# Fitting an antibody Fv to a YcxB family protein

The site on this Flavobacterium YcxB family protein poses a problem of mixed chemistry. A helix carries methionine and isoleucine among acids and lysines, with a strand and loops alongside. A binder has to cover nonpolar surface while accommodating charges that are costly to take out of water.

Target sequence: MKENFKNRIGVTSKLLFKEDVLEVFSKDIGSSELNFSGFENISEIKDYFFIALKTGLNIMIPKSEIKNVETLRDELKMITEKKGISFISELEWEWK

Starting Fv: VH: EVQLVESGGGLVQPGGSLRLSCAASEIDFRITIMRWVRQAPGKGLEWVSDIDFYGSTDYADSVKGRFSISRDNSKNTMYLQMSDLRAEDTAVYYCARVSYISGEKQVVWGQGTTVTVSS VL: DIQMTQSPASLSASVGDRVTISCQASQDVSRPLNWYQHKPGRAPKLLIFDATSLQTGVPSRFSGSGSGTHFTLTISSLQPEDIATYYCLQTRGYPPTFGGGTKVEIK

All structures and binding outcomes here are computational estimates, and none has been measured. Binder residues carry H: or L: for the heavy or light chain, and unprefixed residues belong to the target. Numbering is sequential along each chain and follows no antibody scheme. Each trial modifies the baseline, the best design so far.

## Trial 1: L:R92K

L:Arg92 in CDR-L3 hydrogen-bonds to the backbone of Gly84, just past the target helix. The substitution is predicted to be affinity-neutral, and the baseline stays. Lysine rests against Gly84 without the hydrogen bonding, which suggests that another long, basic side chain can serve here.

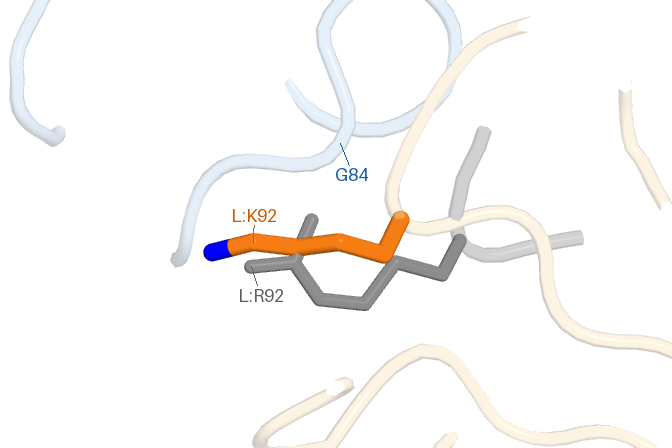
L:R92K beside Gly84, with the old side chain gray, the new one orange and the target blue. Here and below, any dashes link polar atoms that lie close in one sampled model; only those that persist from model to model count as bonds in the text.

## Trial 2: H:I31K

H:Ile31 in CDR-H1 lies against Glu75 and Met78 on the helix. For H:I31K, we'd expect binding on par with the baseline's, so it is not kept. Lysine forms a salt bridge with Glu75 but gives up the packing, apparently an even trade.

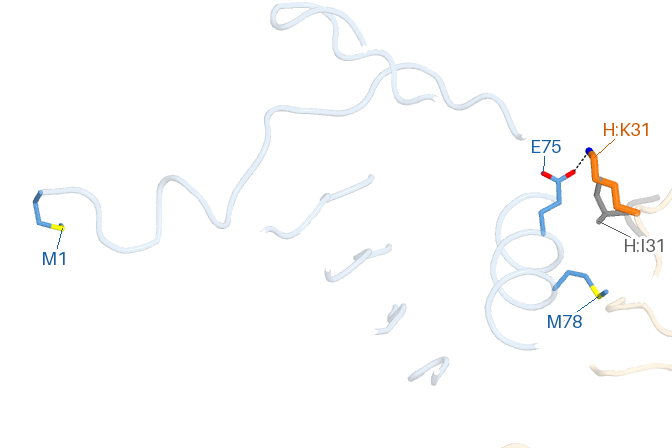
H:I31K with Met1, Glu75 and Met78.

## Trial 3: H:D52E + H:Y100P + H:I101Y

H:Asp52 in CDR-H2 forms a salt bridge with Lys82. In CDR-H3, H:Tyr100 covers Asp74, Lys77 and Met78, while H:Ile101 grazes Asp74. The change is predicted to hurt binding badly and is dropped. No reliable pose emerges. Proline removes the aromatic ring and constrains the backbone, making it a plausible culprit, though its effect is not isolated.

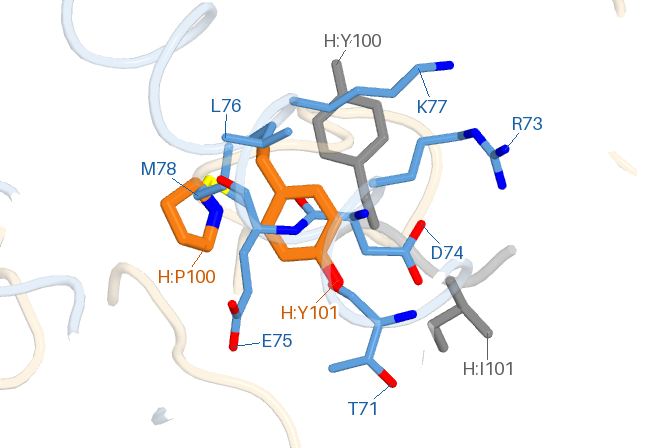
H:Y100P + H:I101Y laid onto the baseline pose, near Asp74, Lys77 and Met78.

## Trial 4: H:I33L + H:S56G + H:S102D

H:Ile33 in CDR-H1 contacts Met78, H:Ser56 in CDR-H2 contacts Glu19, and H:Ser102 in CDR-H3 makes a backbone hydrogen bond to Asp74. Placed in the baseline, these substitutions shift modelled binding unfavorably and are discarded. The variant cannot be positioned with confidence. An aspartate near Asp74 could be repelled, but altered packing or a looser CDR-H2 might also contribute.

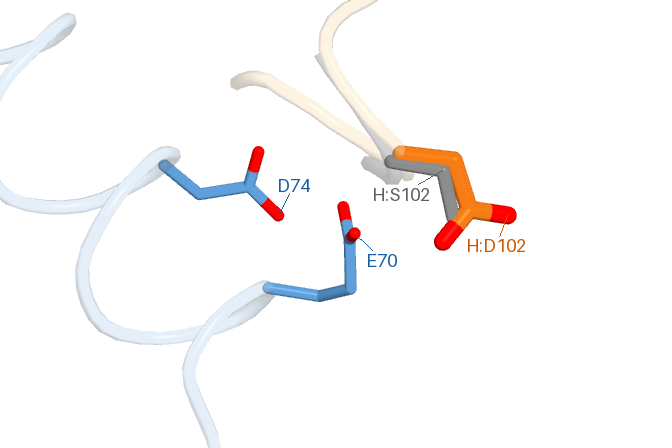
H:S102D with Glu70 and Asp74.

## Trial 5: H:I31M + H:I101E + H:S102H

H:Ile31 sits on Glu75 and Met78, H:Ile101 brushes Asp74, and H:Ser102 bonds to that aspartate through its backbone. The combination makes for a better predicted binder and becomes the baseline. H:Met31 meets Glu75 and reaches Ile79, while H:Glu101 and H:His102 keep their predecessors' contacts. Methionine's longer nonpolar reach is a likely explanation, although the credit belongs to the set.

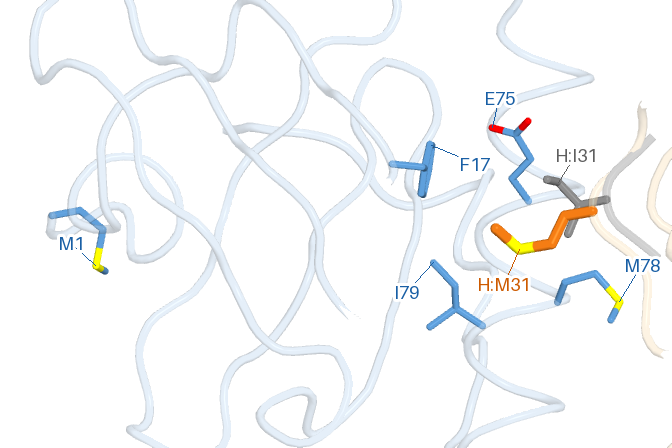
H:I31M among Glu75, Met78 and Ile79.

## Trial 6: H:Y54F

H:Tyr54 in CDR-H2 currently leans on Lys18 and Glu19, where the target strand runs into a loop. Removing its hydroxyl is computed to be affinity-enhancing, and the substitution is carried forward.

H:Phe54 keeps those neighbors and adds Phe17 and Phe36. Nearby, H:Phe53 settles onto Met78 and Ile79, H:Asp58 gains a salt bridge with Lys82, and H:Asp52 no longer sits close to the like charge of Asp20. Burying a hydroxyl without a partner is costly, so the plain ring probably suits this aromatic patch better and lets the whole loop seat.

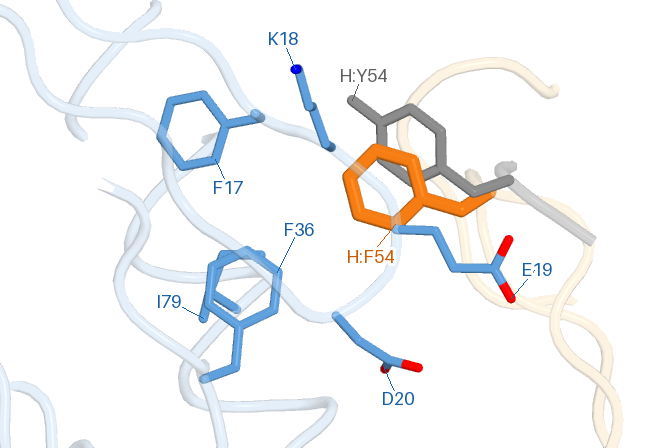
H:Y54F with Phe17, Lys18, Glu19 and Phe36.

## Trial 7: H:I33V + H:D52P + H:K105Y

H:Ile33 touches Met78 and Lys82, H:Asp52 pairs with Lys82, and H:Lys105 in CDR-H3 pairs with Glu81. We'd expect this variant to bind far more weakly than the baseline, which stands. There is no dependable pose to inspect. Proline removes a charge partner for Lys82 and may distort CDR-H2, while the shorter valine could leave a gap.

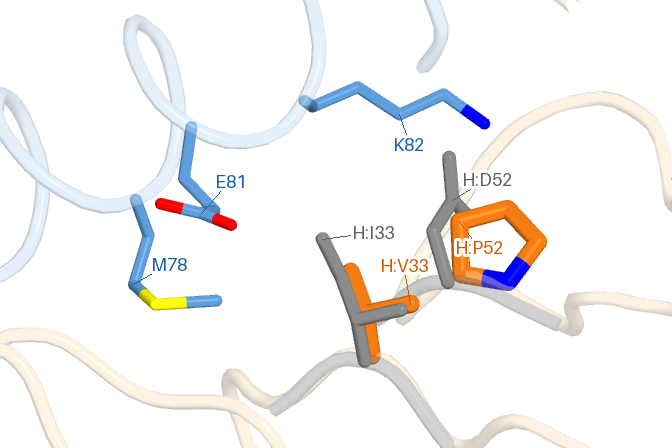
H:I33V + H:D52P overlaid on the baseline pose, with Met78, Glu81 and Lys82.

## Trial 8: H:S56K + H:V98K + L:Y94Q

H:Ser56 skims Glu19 and Lys82, H:Val98 in CDR-H3 contacts Glu81, and L:Tyr94 in CDR-L3 lies against Lys82. The change hurts predicted binding and is set aside. H:Lys56 and H:Lys98 form salt bridges with Asp20 and Glu81 respectively, but H:Lys56 also approaches Lys83, and L:Gln94 makes no lasting contact. Repulsion and lost aromatic packing may outweigh the new ion pairs.

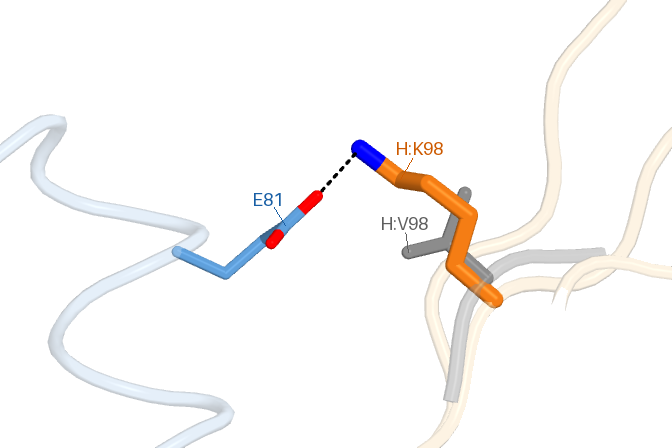
H:V98K beside Glu81.

## Trial 9: H:F29Y + L:P32F + L:R92K

H:Phe29 in CDR-H1 has no persistent target contact. L:Pro32 in CDR-L1 rests on Gly84, and L:Arg92 hydrogen-bonds to that glycine's backbone. Together the substitutions shift computed binding favorably, and all enter the baseline.

L:Phe32 spans Gly84 and Ile85, L:Lys92 lies against Gly84 and keeps the hydrogen bond, and H:Tyr29 stays off the target. Meanwhile, Glu81 loses its contact with H:Val98 and gains an acidic neighbor in L:Asp50. Since L:R92K was neutral earlier, the ring's wider coverage is the likeliest, though unproven, cause.

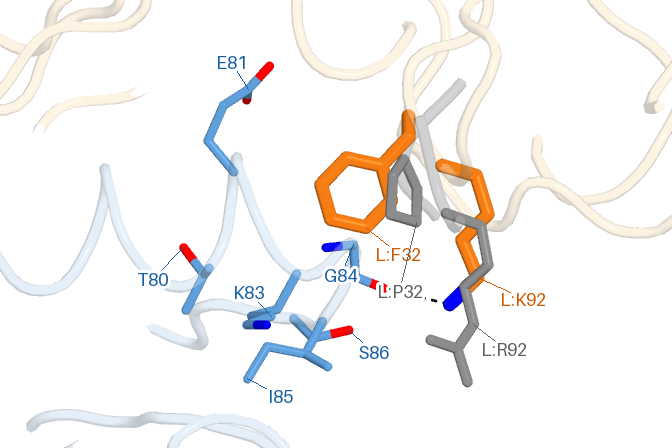
L:P32F + L:R92K with Glu81, Gly84, Ile85 and their neighbors.

## Trial 10: H:T32I + H:K105L + L:S30G

H:Thr32 in CDR-H1 just reaches Met78, H:Lys105 bridges to Glu81, and L:Ser30 in CDR-L1 grazes Ser86. The set makes for an essentially unchanged predicted binder and is not adopted. H:Ile32 remains marginal, H:Leu105 and L:Gly30 lose contact, and L:Phe32 picks up Glu81. The salt bridge is either worth little or compensated.

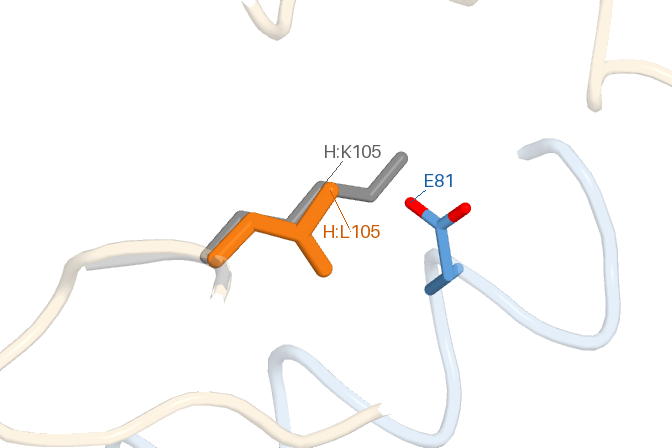
H:K105L beside Glu81.

## Trial 11: H:I33M + H:Y100E + L:Y94F

All of these positions face the helix: H:Ile33 at Met78 and Lys82, H:Tyr100 at Asp74, Lys77 and Met78, and L:Tyr94 at Lys82. The combination is predicted to be strongly affinity-reducing and is rejected. Its binding geometry is unresolved. Replacing a broad ring with an acid beside Asp74 looks the most damaging, but the other substitutions may share the blame.

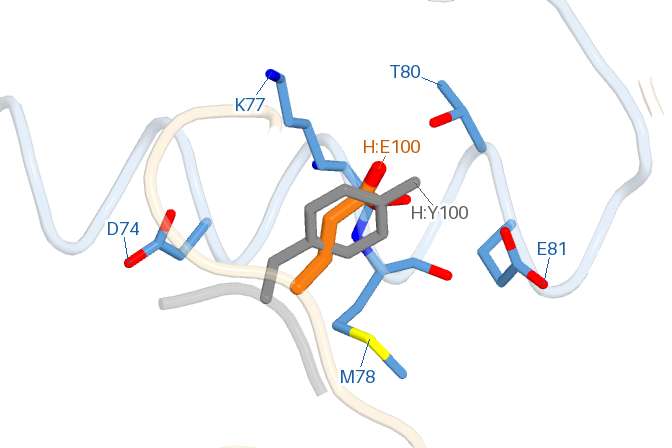
H:Y100E laid onto the baseline pose, with Asp74, Lys77, Met78 and Glu81.

## Trial 12: H:D28T + H:K105L + L:Q55A

Neither H:Asp28 in CDR-H1 nor L:Gln55 in CDR-L2 steadily engages the target, whereas H:Lys105 pairs with Glu81. We'd expect binding level with the baseline's, so nothing is retained. H:Thr28 and L:Ala55 remain uninvolved, and H:Leu105 only brushes Glu81. The ion pair again seems dispensable, perhaps because water competes well for its charges.

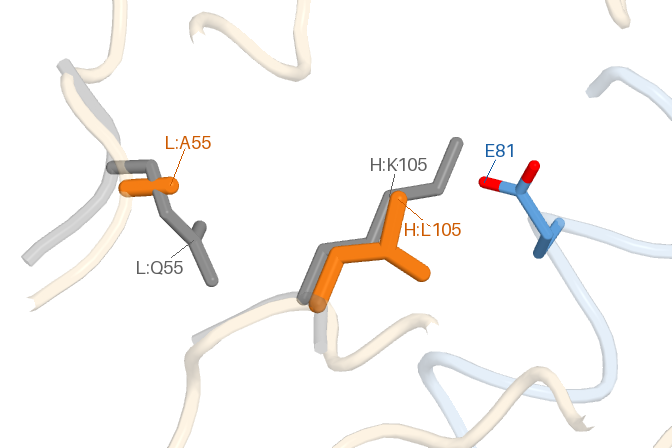
H:K105L + L:Q55A with Glu81.

## Trial 13: L:K92Y

L:Lys92 lies against Gly84 and hydrogen-bonds to its backbone. The change to tyrosine hurts modelled binding, so lysine stays. The ring makes only glancing contact with Gly84. Lysine matched arginine in trial 1 even without a hydrogen bond, so close fit, flexibility or positive charge may matter more than that bond alone.

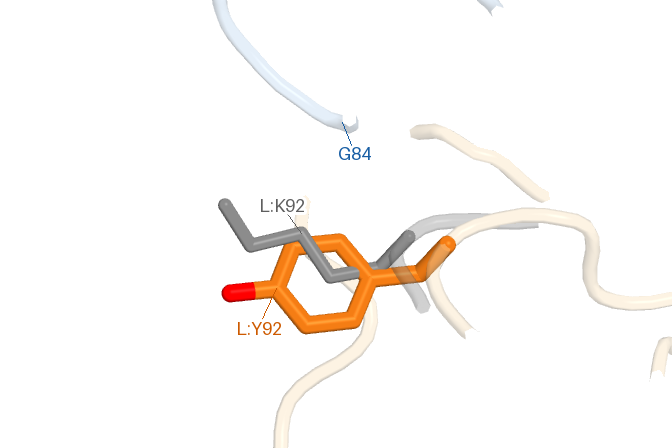
L:K92Y beside Gly84.

## Trial 14: H:D28T + H:T32I + H:K105L

H:Asp28 has no regular partner on the target, H:Thr32 skims Met78, and H:Lys105 bridges to Glu81. These substitutions leave predicted binding about where it was, and the baseline holds. H:Thr28 finds no partner either, while H:Ile32 and H:Leu105 merely graze Met78 and Glu81 respectively. L:Asp50 is no longer close to Glu81, which might offset the lost salt bridge.

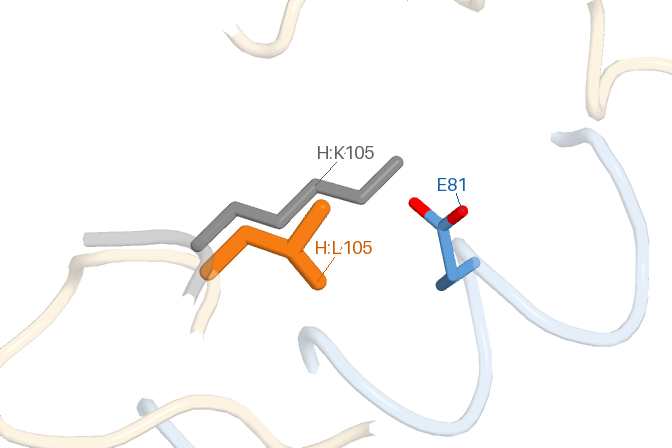
H:K105L with Glu81.

## Trial 15: H:D58W + H:G103P + L:Y94G

H:Asp58 in CDR-H2 pairs with Lys82, which L:Tyr94 also flanks. H:Gly103 in CDR-H3 makes backbone hydrogen bonds to Asp74 and Lys77. The set makes for a far worse predicted binder and is dropped. With no trustworthy pose, the explanation rests on chemistry. Proline lacks a backbone amide hydrogen to donate, and Lys82 would lose both an acid and an aromatic neighbor.

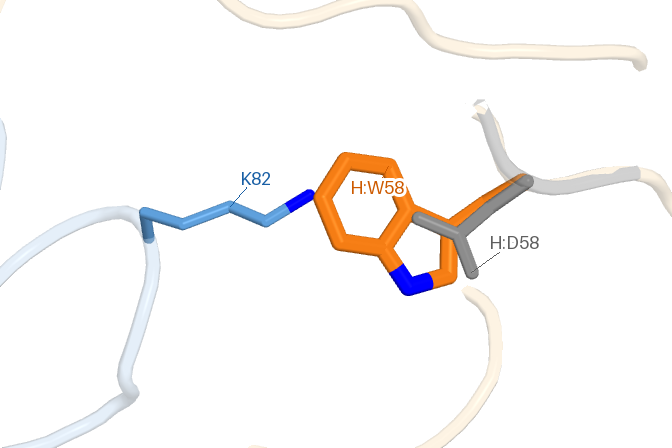
H:D58W overlaid on the baseline pose beside Lys82.

## Trial 16: H:F54W + H:Y100W + L:Y94E

H:Phe54 contacts Phe17, Lys18, Glu19 and Phe36, H:Tyr100 covers Asp74, Lys77 and Met78, and L:Tyr94 flanks Lys82. The combination is computed to be affinity-reducing and is not kept.

H:Trp54 exchanges Phe17 for Ile79, and H:Trp100 keeps the helix contacts while adding a hydrogen bond to Glu81. L:Glu94 scarcely reaches Lys82, which also loses its packing with H:Ile33 and H:Phe53 and its salt bridge to H:Asp58. That loosening probably explains the decline, whichever substitution causes it.

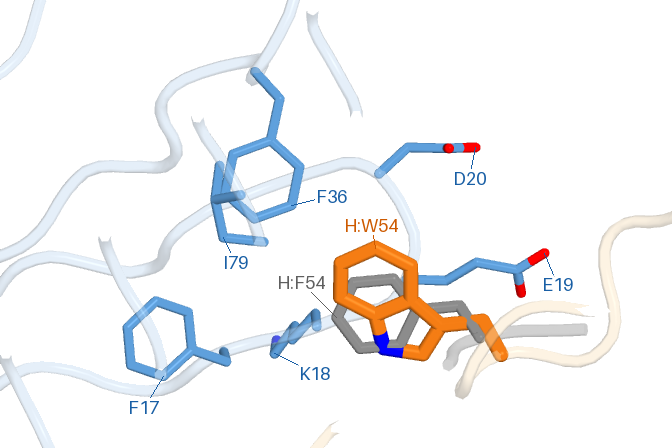
H:F54W with Phe17, Lys18, Glu19, Phe36 and Ile79.

## Trial 17: H:T32I

H:Thr32 makes only slight contact with Met78. For H:T32I alone, we'd expect binding comparable to the baseline's, and threonine remains. Isoleucine touches Met78 just as lightly, so its added hydrophobicity apparently goes unused.

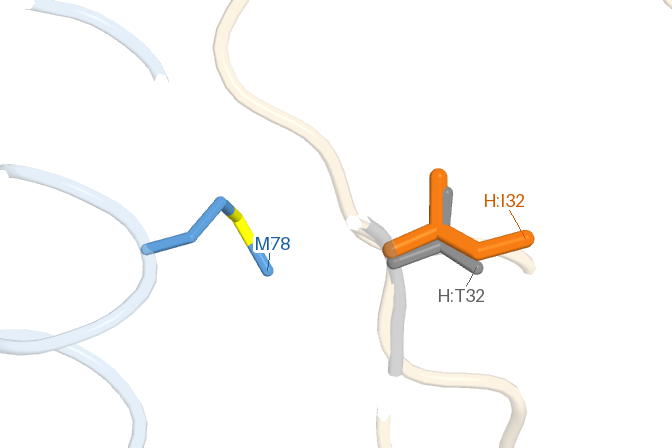
H:T32I beside Met78.

## The resulting design

The best design is the one from trial 9, carrying H:F29Y + H:I31M + H:Y54F + H:I101E + H:S102H + L:P32F + L:R92K. It is predicted to bind far better than the starting Fv, with moderate confidence in the modelled interface.

Final Fv: VH: EVQLVESGGGLVQPGGSLRLSCAASEIDYRMTIMRWVRQAPGKGLEWVSDIDFFGSTDYADSVKGRFSISRDNSKNTMYLQMSDLRAEDTAVYYCARVSYEHGEKQVVWGQGTTVTVSS VL: DIQMTQSPASLSASVGDRVTISCQASQDVSRFLNWYQHKPGRAPKLLIFDATSLQTGVPSRFSGSGSGTHFTLTISSLQPEDIATYYCLQTKGYPPTFGGGTKVEIK

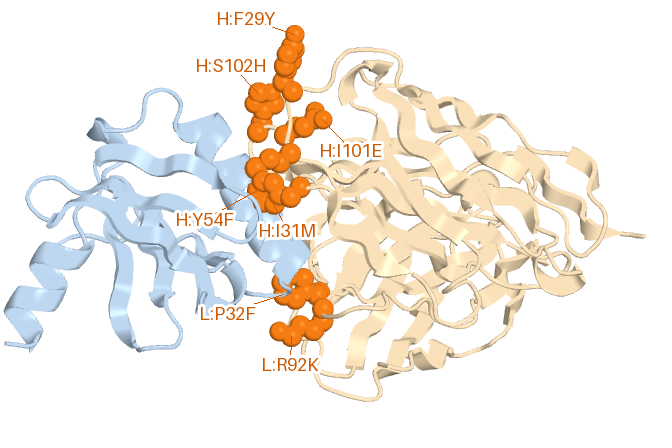
The whole final complex, with the target pale blue, the binder pale orange and side chains that differ from the start as orange spheres.

## What this target wants

The predictions favor nonpolar coverage of Met78, Ile79 and the adjoining aromatic patch. H:Met31, H:Ile33 and H:Phe53 cover the helix, while H:Phe54 meets Phe17 and Phe36. Phenylalanine over tyrosine at H:54 is the only gain traced to a single substitution.

They also favor surrounding Lys82, with acids at H:52 and H:58 for its charge and H:Ile33, H:Phe53 and L:Tyr94 for packing. Toward the other end of the helix, the preferred arrangement is an aromatic ring at H:100 and backbone hydrogen bonds from H:102 and H:Gly103. At the Gly84 loop, it is phenylalanine at L:32 and a flexible, basic residue at L:92.

The models argue against tyrosine at L:92 and, on evidence from combined substitutions only, against proline at H:52, H:100 or H:103, an acid at H:100, and loss of the ring at L:94. Salt bridges to Glu75 or Glu81 appear to buy little, so the predictions favor preserving the packing and the surroundings of Lys82 over adding ion pairs.